# Reading the interface of a minibinder against thiamin biosynthesis protein S

The target is thiamin biosynthesis protein S from Florideophyceae, or possibly one domain of it: MTDQYLVIQINGKPFCCESSMSIEELLSYLNISIELNLIEYNREILSSSQLHHTFIKSNDQLEIITVVGGG

The starting design is a 90-residue minibinder: DMEITALLKKFHYLLSALRRVIRKIRAGERTDKNFNEMRSLFSETLKTRDEILEVVRKKGKEKEYKAAVEKMLRKFKELEKEVKEAEKLN

Computed backbone of the complex, before any changes:
């Protein structure tokens, strides 16, 4: 049997996620705008095209970095 | 504010690049080139941090950008420690 869930770190906190999600799908699920944030995955800043092709793995580290003010 | 946002993006790209060089040094690629690149990137990151603080203050946007600046400062403090530890491998 294949595990369908895994745990990753998002901004230093554990999250349980489906094992088949891309980074793009995860951000959509979390309602996070890529226009307002930089996405750092395992200490690398990902481009828009990389979000679609990068899939989560157990114990990955995702950081969502807000670069706009106020809101 | 496009200027502050561009500077914050620059800061985080520099921090990412610097951590990449530190990773090489820690993994055993301890060349003069890598140590010099680490020092150059750290200097540029520090200057960018200071520029962000100055521009935010000059434009009176301390409250608007409080969370972004706090994250930058925390990451810079972590980076400073990482650089000091990497220098010990030289």
């Amino acid at each position: 049997m294949t595990d369908q869930y895994l745990v990753i770190q998002i901004n230093g906190k554990p999250f349980c996620c489906e094992s088949s999600m891309s980074i793009e799908e995860l951000l959509s699920y979390l309602n996070i705008s890529i226009e307002l944030n930089l996405i750092e995955y395992n200490r690398e800043i990902l481009s828009s095209s990389q979000l679609h092709h990068t899939f989560i793995k157990s114990n990955d580290q995702l950081e969502i970095i807000t670069v706009v003010g106020g809101g | 504010d496009m200027e502050i946002t561009a500077l914050l993006k620059k800061f985080h790209y520099l921090l990412s690049a610097l951590r990449r060089v530190i990773r090489k040094i820690r993994a055993g690629e301890r060349t003069d080139k890598n140590f010099n690149e680490m020092r150059s990137l750290f200097s540029e990151t520090l200057k960018t941090r200071d520029e962000i603080l100055e521009v935010v203050r000059k434009k009176g946007k301390e409250k608007e950008y409080k969370a972004a600046v706090e994250k930058m400062l925390r990451k810079f403090k972590e980076l400073e420690k990482e650089v000091k530890e990497a220098e010990k491998l030289n």

The site on the target combines strand residues L38, E40 and E63 to T66, a loop from N42 to I45, and the tail from V67 to G70. Target L38, I45, I65 and V67 offer hydrophobic surface, while target E40, R43, E44 and E63 supply charge. The binder meets this site with helices 1 and 3.

All structures and binding outcomes here are computed, and none has been measured. Each variant is compared with the template, meaning the best design up to that point. Mutations are always in the binder, and target residues are labelled as such.

## Helix 3 and the strand around target E63

Predicted binding for the K71S and K75D variant is far weaker than for the starting template. In the template, K71 forms a salt bridge with target E63, hydrogen bonds to the backbone of target I64 and rests against target I65. K75, one turn further along helix 3, pairs with target E40 and E63.

The variant has no reliably modelled binding mode. Removing two positive charges and bringing an aspartate near two glutamates plausibly turns attraction into repulsion, though the share of each mutation is unknown.

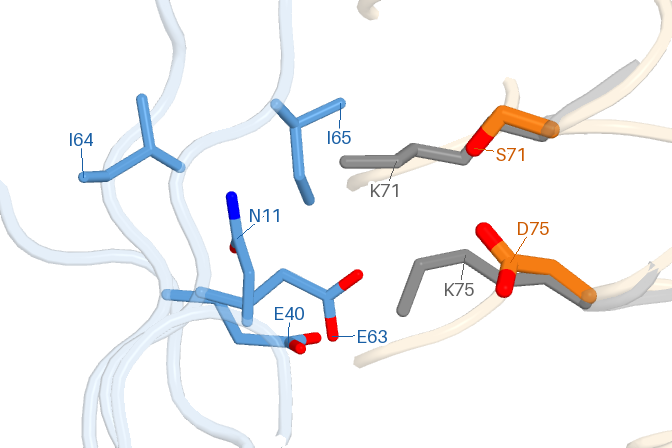
K71S and K75D overlaid on the template's pose, with old side chains in gray, new ones in orange, and target N11, E40, E63, I64 and I65 in blue. The close-ups each come from a single predicted structure, whose polar contacts are dashed; some don't hold up in repeat predictions, and the text doesn't count them.

The binder is changed by K71Q, and what follows is a predicted gain in binding. Glutamine trades the salt bridge to target E63 for a hydrogen bond, keeps the contacts with target I64 and I65, and adds a hydrogen bond to the backbone of target T66. Binder A68 also settles against that threonine.

An amide can both donate and accept hydrogen bonds, so it probably suits exposed strand backbone better than lysine, which only donates. K71Q is carried into the template.

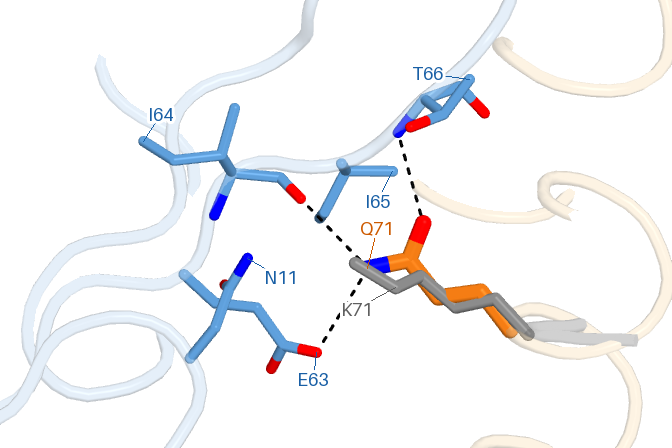
K71Q beside target E63, I64, I65 and T66.

## The hydrophobic patch and the target's tail

Together, H12K and Y65N sharply reduce predicted affinity. H12 on helix 1 normally lies across target L38 and I65, and Y65 on helix 3 covers target V68 and G69. With both rings replaced, the binder cannot be placed with confidence. A charge against hydrophobic surface and a smaller side chain at the tail could each be responsible, and neither mutation is kept.

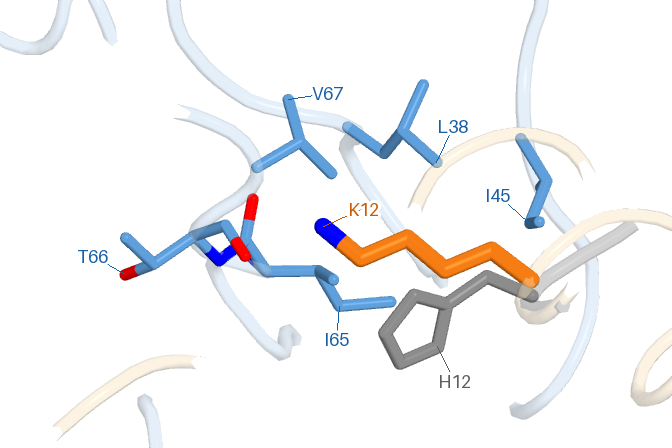
H12K overlaid on the template's pose, with target L38, I45, I65, T66 and V67.

Modelled binding for the Y65F and A68N variant comes out lower than for the template. F65 still touches target G69 but no longer target V68. N68 replaces alanine's packing against target T66 with a hydrogen bond to its backbone, while binder Q71 loses its own bond to that backbone and its contact with target I65. The two amides may be competing for the same spot, although the missing tyrosine hydroxyl could matter too.

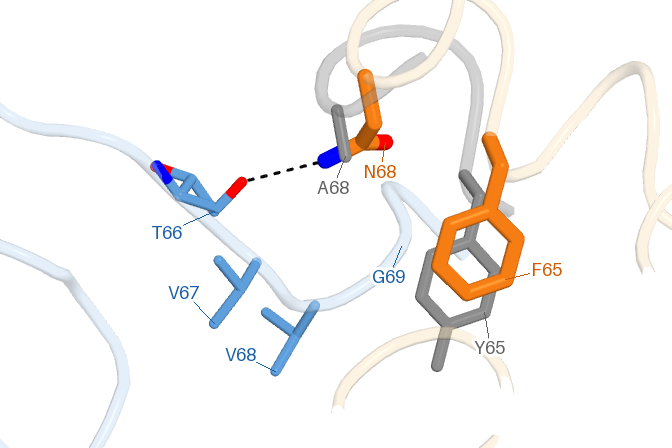
Y65F and A68N along target T66, V67, V68 and G69.

With Y13N on helix 1, the predicted result is impaired binding. Tyrosine spans target L38 and I45, whereas asparagine only grazes the isoleucine. A short, polar side chain seems unable to cover this pair of hydrophobic residues, and the template keeps Y13.

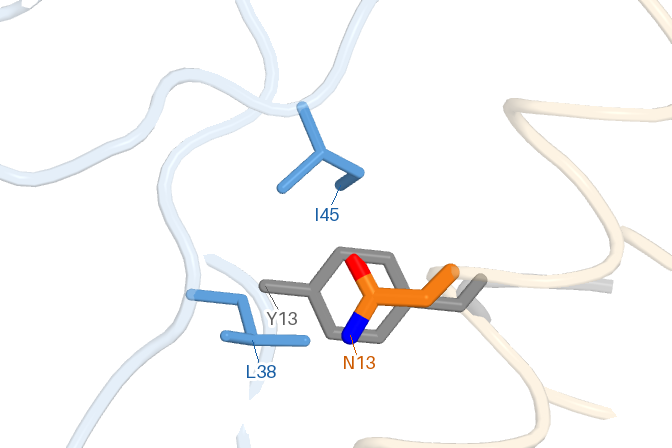
Y13N next to target L38 and I45.

The E64K mutation is roughly neutral for predicted affinity. E64 on helix 3 leans on target G69 and makes a backbone-to-backbone hydrogen bond with target G70. Lysine gives up the first contact and keeps the second. That bond needs no particular side chain, which may be why even a charge reversal is tolerated. The template is unchanged.

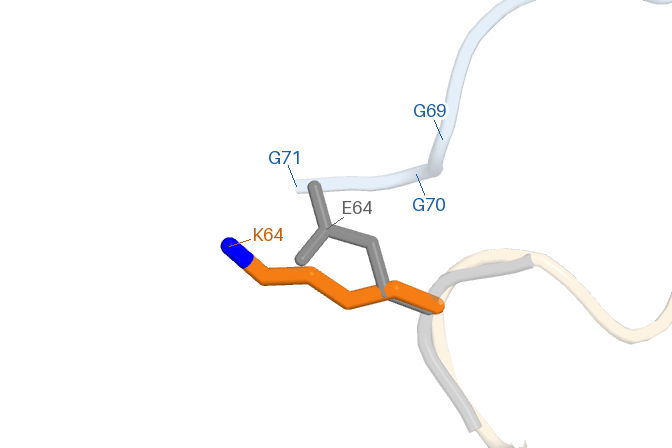
E64K beside target G69, G70 and G71.

## Both helices around the central strands

Computed binding for the R19Q variant falls far below that of the template. R19 on helix 1 sits near the like-charged target R43 in the starting design, but in the current template it forms a salt bridge with target E40. With glutamine, no dependable complex emerges. The likely reading is that a shorter, neutral side chain gives up the ion pair and offers nothing in exchange.

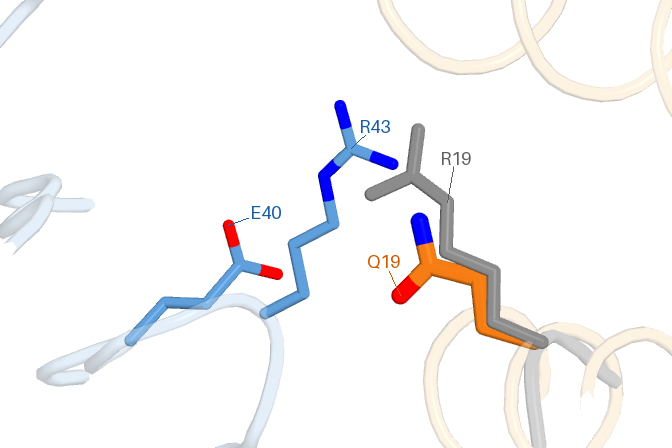
R19Q overlaid on the template's pose, near target E40 and R43.

The binder is changed by T5V and R23Y, toward opposite ends of helix 1, and the expected effect is weaker binding. Valine lacks the hydroxyl with which T5 can bond to the backbone of target V67, although it makes nonpolar contact with target V67 and V68. Y23 loses arginine's salt bridge to target E44 and finds no lasting partner.

Elsewhere, binder S16 gains a hydrogen bond to the backbone of target R43, and binder Q71 loses its bond to target E63. Each mutation removes a polar contact, so either could account for the drop.

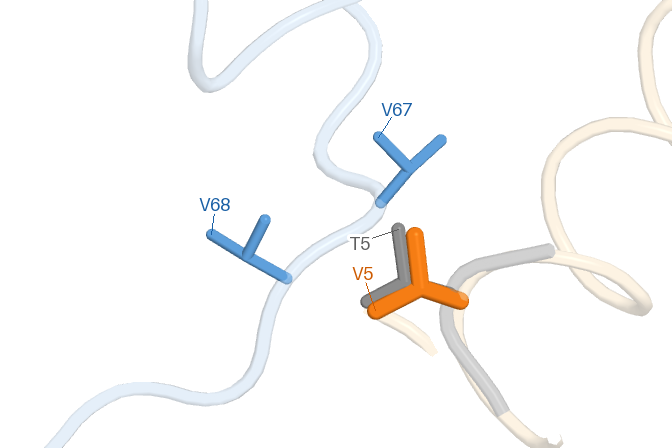
T5V against target V67 and V68.

Combining R19I and Q71N greatly reduces modelled affinity and leaves the binder's placement uncertain. Isoleucine cannot reproduce the salt bridge from R19 to target E40. Asparagine keeps the amide of Q71 but is one methylene shorter, so it may fall short of target E63 and the backbone of target I64 and T66. Since R19Q alone is also very costly, this pair says little about asparagine by itself.

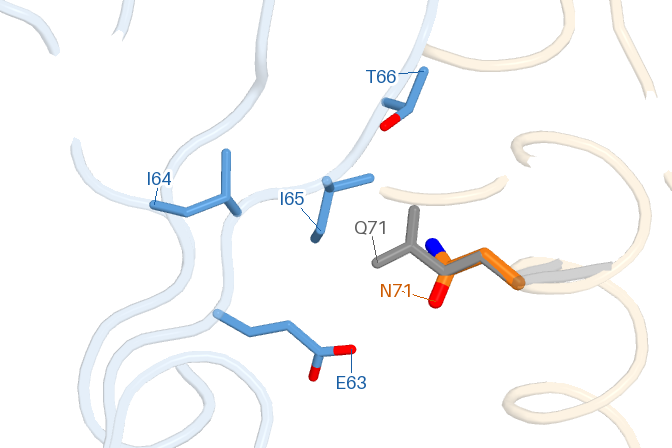
Q71N overlaid on the template's pose, with target E63, I64, I65 and T66.

Binding for the Y13I variant is predicted to be weaker than for the template. Like asparagine, isoleucine loses target L38 and only brushes target I45. Binder K75 also loses its salt bridge to target E63. A polar and a nonpolar replacement both fall short, which suggests that position 13 depends on the reach and breadth of the ring, beyond simple hydrophobicity.

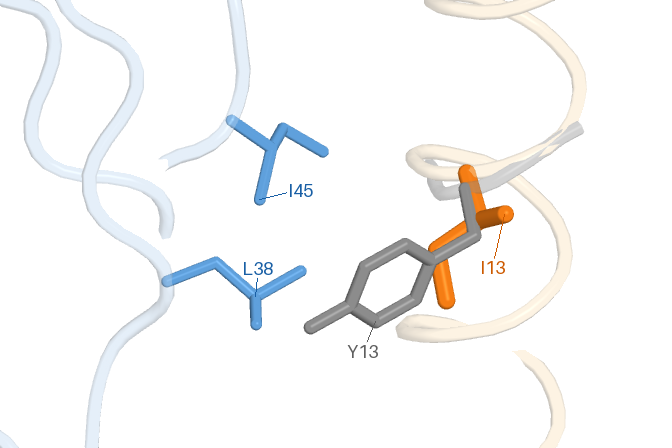
Y13I facing target L38 and I45.

Changing the binder by K75Y brings a large predicted loss of binding. The lysine's amino group serves both target E40 and E63 in the template, and with tyrosine there is no convincing docked arrangement. A bulky neutral ring presumably cannot stand in for a positive charge between two carboxylates. Here the loss traces to position 75 alone.

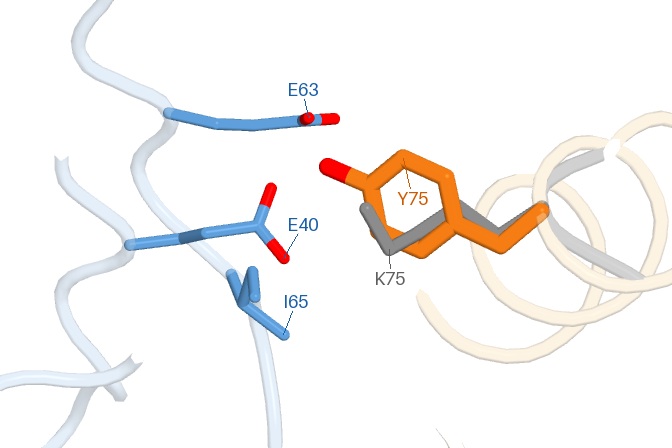
K75Y overlaid on the template's pose, near target E40, E63 and I65.

The E64A mutation leaves computed affinity about where it is. As with lysine, the contact with target G69 disappears and the main-chain hydrogen bond to target G70 survives. Acidic, basic and small side chains all fare alike, so this position appears to contribute mainly through its backbone. The template still carries only K71Q.

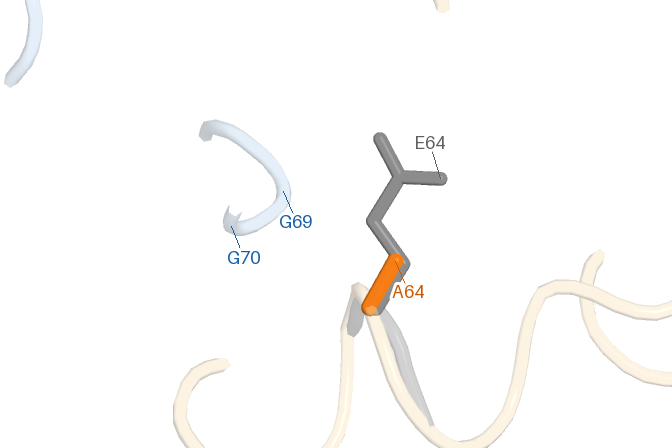
E64A beside target G69 and G70.

## The charged surface of target E40, R43 and E63

Predicted binding for the S16A and R19Y variant is stronger than for the template. On helix 1, A16 touches target I45 just as serine does. Y19 gives up the salt bridge to target E40 and instead lies against target R43 and hydrogen bonds to it. The gain comes despite binder H12 losing target L38, and binder A68 and Q71 losing their contacts with target T66.

Aromatic rings often pack well against arginine, so tyrosine may supply the compensation that glutamine lacks at position 19. Alanine may also suit its hydrophobic neighbour better than serine. Neither is tested alone, and both join the template.

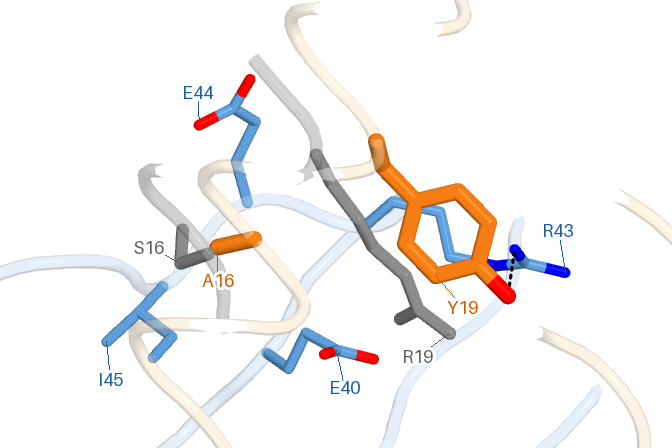
S16A and R19Y with target E40, R43, E44 and I45.

The binder is changed by R74I on helix 3, and modelled binding is severely impaired. In this template R74 forms a salt bridge with target E63, whereas isoleucine makes no consistent contact. Binder Q71 also loses its hydrogen bond to that glutamate, and binder A16 comes away from target I45.

Binder A68 and Q71 regain target T66, and binder E78 pairs with target R43, but these gains do not compensate. Positive charge near target E63 seems important, and R74 stays.

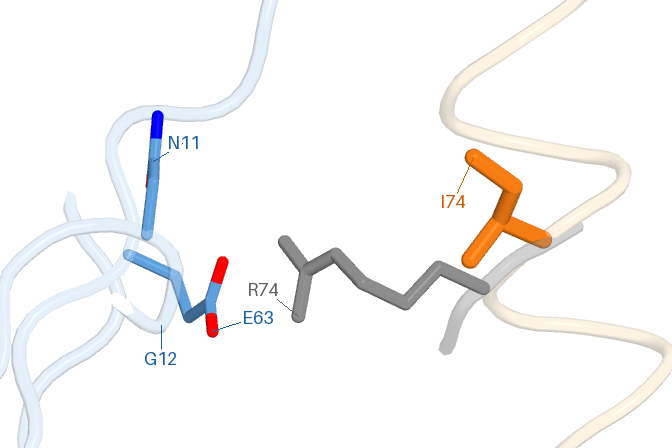
R74I near target N11, G12 and E63.

The Y19W mutation has no net effect on predicted affinity. Tryptophan still lies against target R43 but drops tyrosine's hydrogen bond, while binder E78 picks up a salt bridge to the same arginine. This suggests that the aromatic face matters more than the hydroxyl, though the new ion pair could be masking a loss. The template retains Y19.

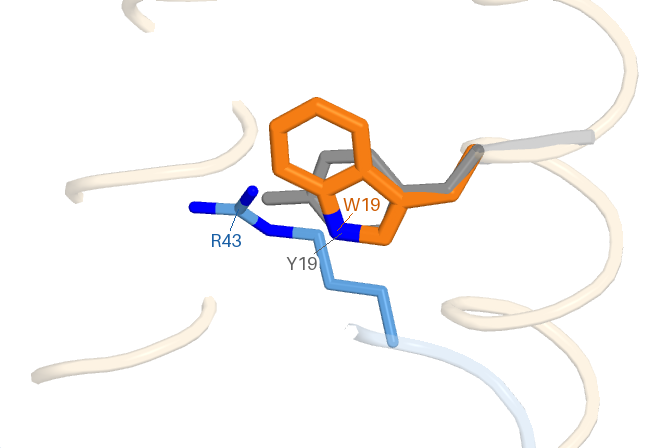
Y19W against target R43.

Computed binding for the L15R variant is higher than for the template. L15 on helix 1 has no persistent contact with the target, while arginine reaches target E40 and forms a salt bridge. It plausibly restores the pairing that helix 1 gives up with R19Y, while the ring stays against target R43.

Binder H12 regains target L38, and binder A68 regains target T66. On the other side of the ledger, binder Y19, Y65 and Q71 lose hydrogen bonds to target R43, the target G69 backbone and target E63 respectively, and binder R26 comes close to the like-charged target R43. L15R is kept.

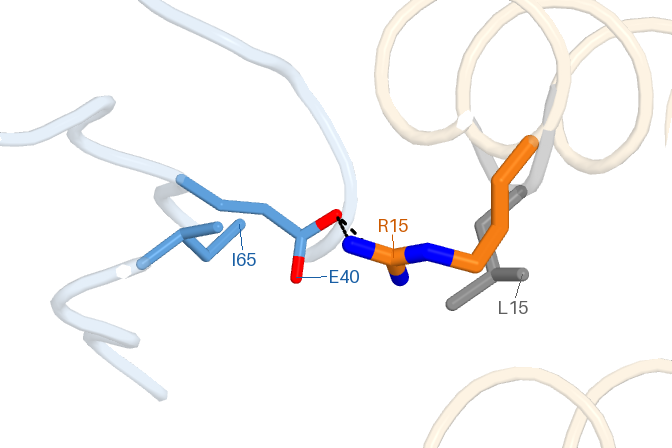
L15R with target E40 and I65.

## The interface as a whole

The best design overall carries L15R, S16A, R19Y and K71Q, and is predicted to bind far better than the start, with a confidently modelled interface: DMEITALLKKFHYLRAALYRVIRKIRAGERTDKNFNEMRSLFSETLKTRDEILEVVRKKGKEKEYKAAVEQMLRKFKELEKEVKEAEKLN

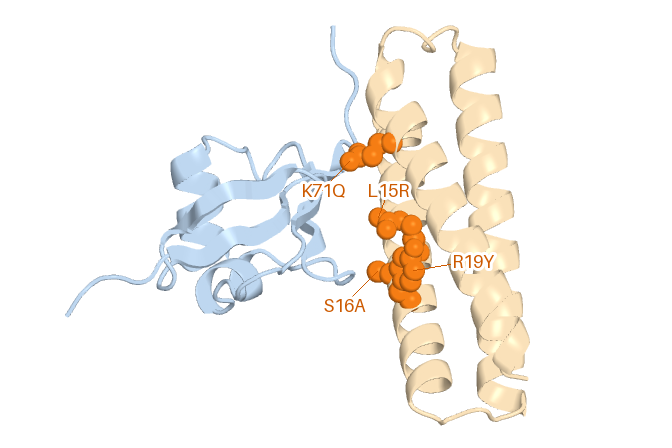
The whole complex, with the target in pale blue, the binder in pale orange, and the side chains changed by L15R, S16A, R19Y and K71Q as orange spheres.

The predictions favor positive charge facing the target's glutamates: R15 toward target E40, K75 toward target E63, and R20 and R23 toward target E44, though those last two are not tested singly. R74 also looks worth keeping, even though its salt bridge is not among the final contacts. At position 71 they prefer glutamine to lysine, apparently for its hydrogen bonds to the target's strand backbone.

They also favor broad rings, with Y13 over target L38 and I45, and tyrosine or tryptophan at position 19 against target R43, alongside A16. T5, H12, Y65 and A68 fill out the interface, although the evidence for each comes from paired mutations. Position 64 accepts every side chain tried.

The changes to avoid, on these predictions, are shrinking Y13, removing the charge at position 74 or 75, and giving up a salt bridge at position 19 without a new contact to replace it.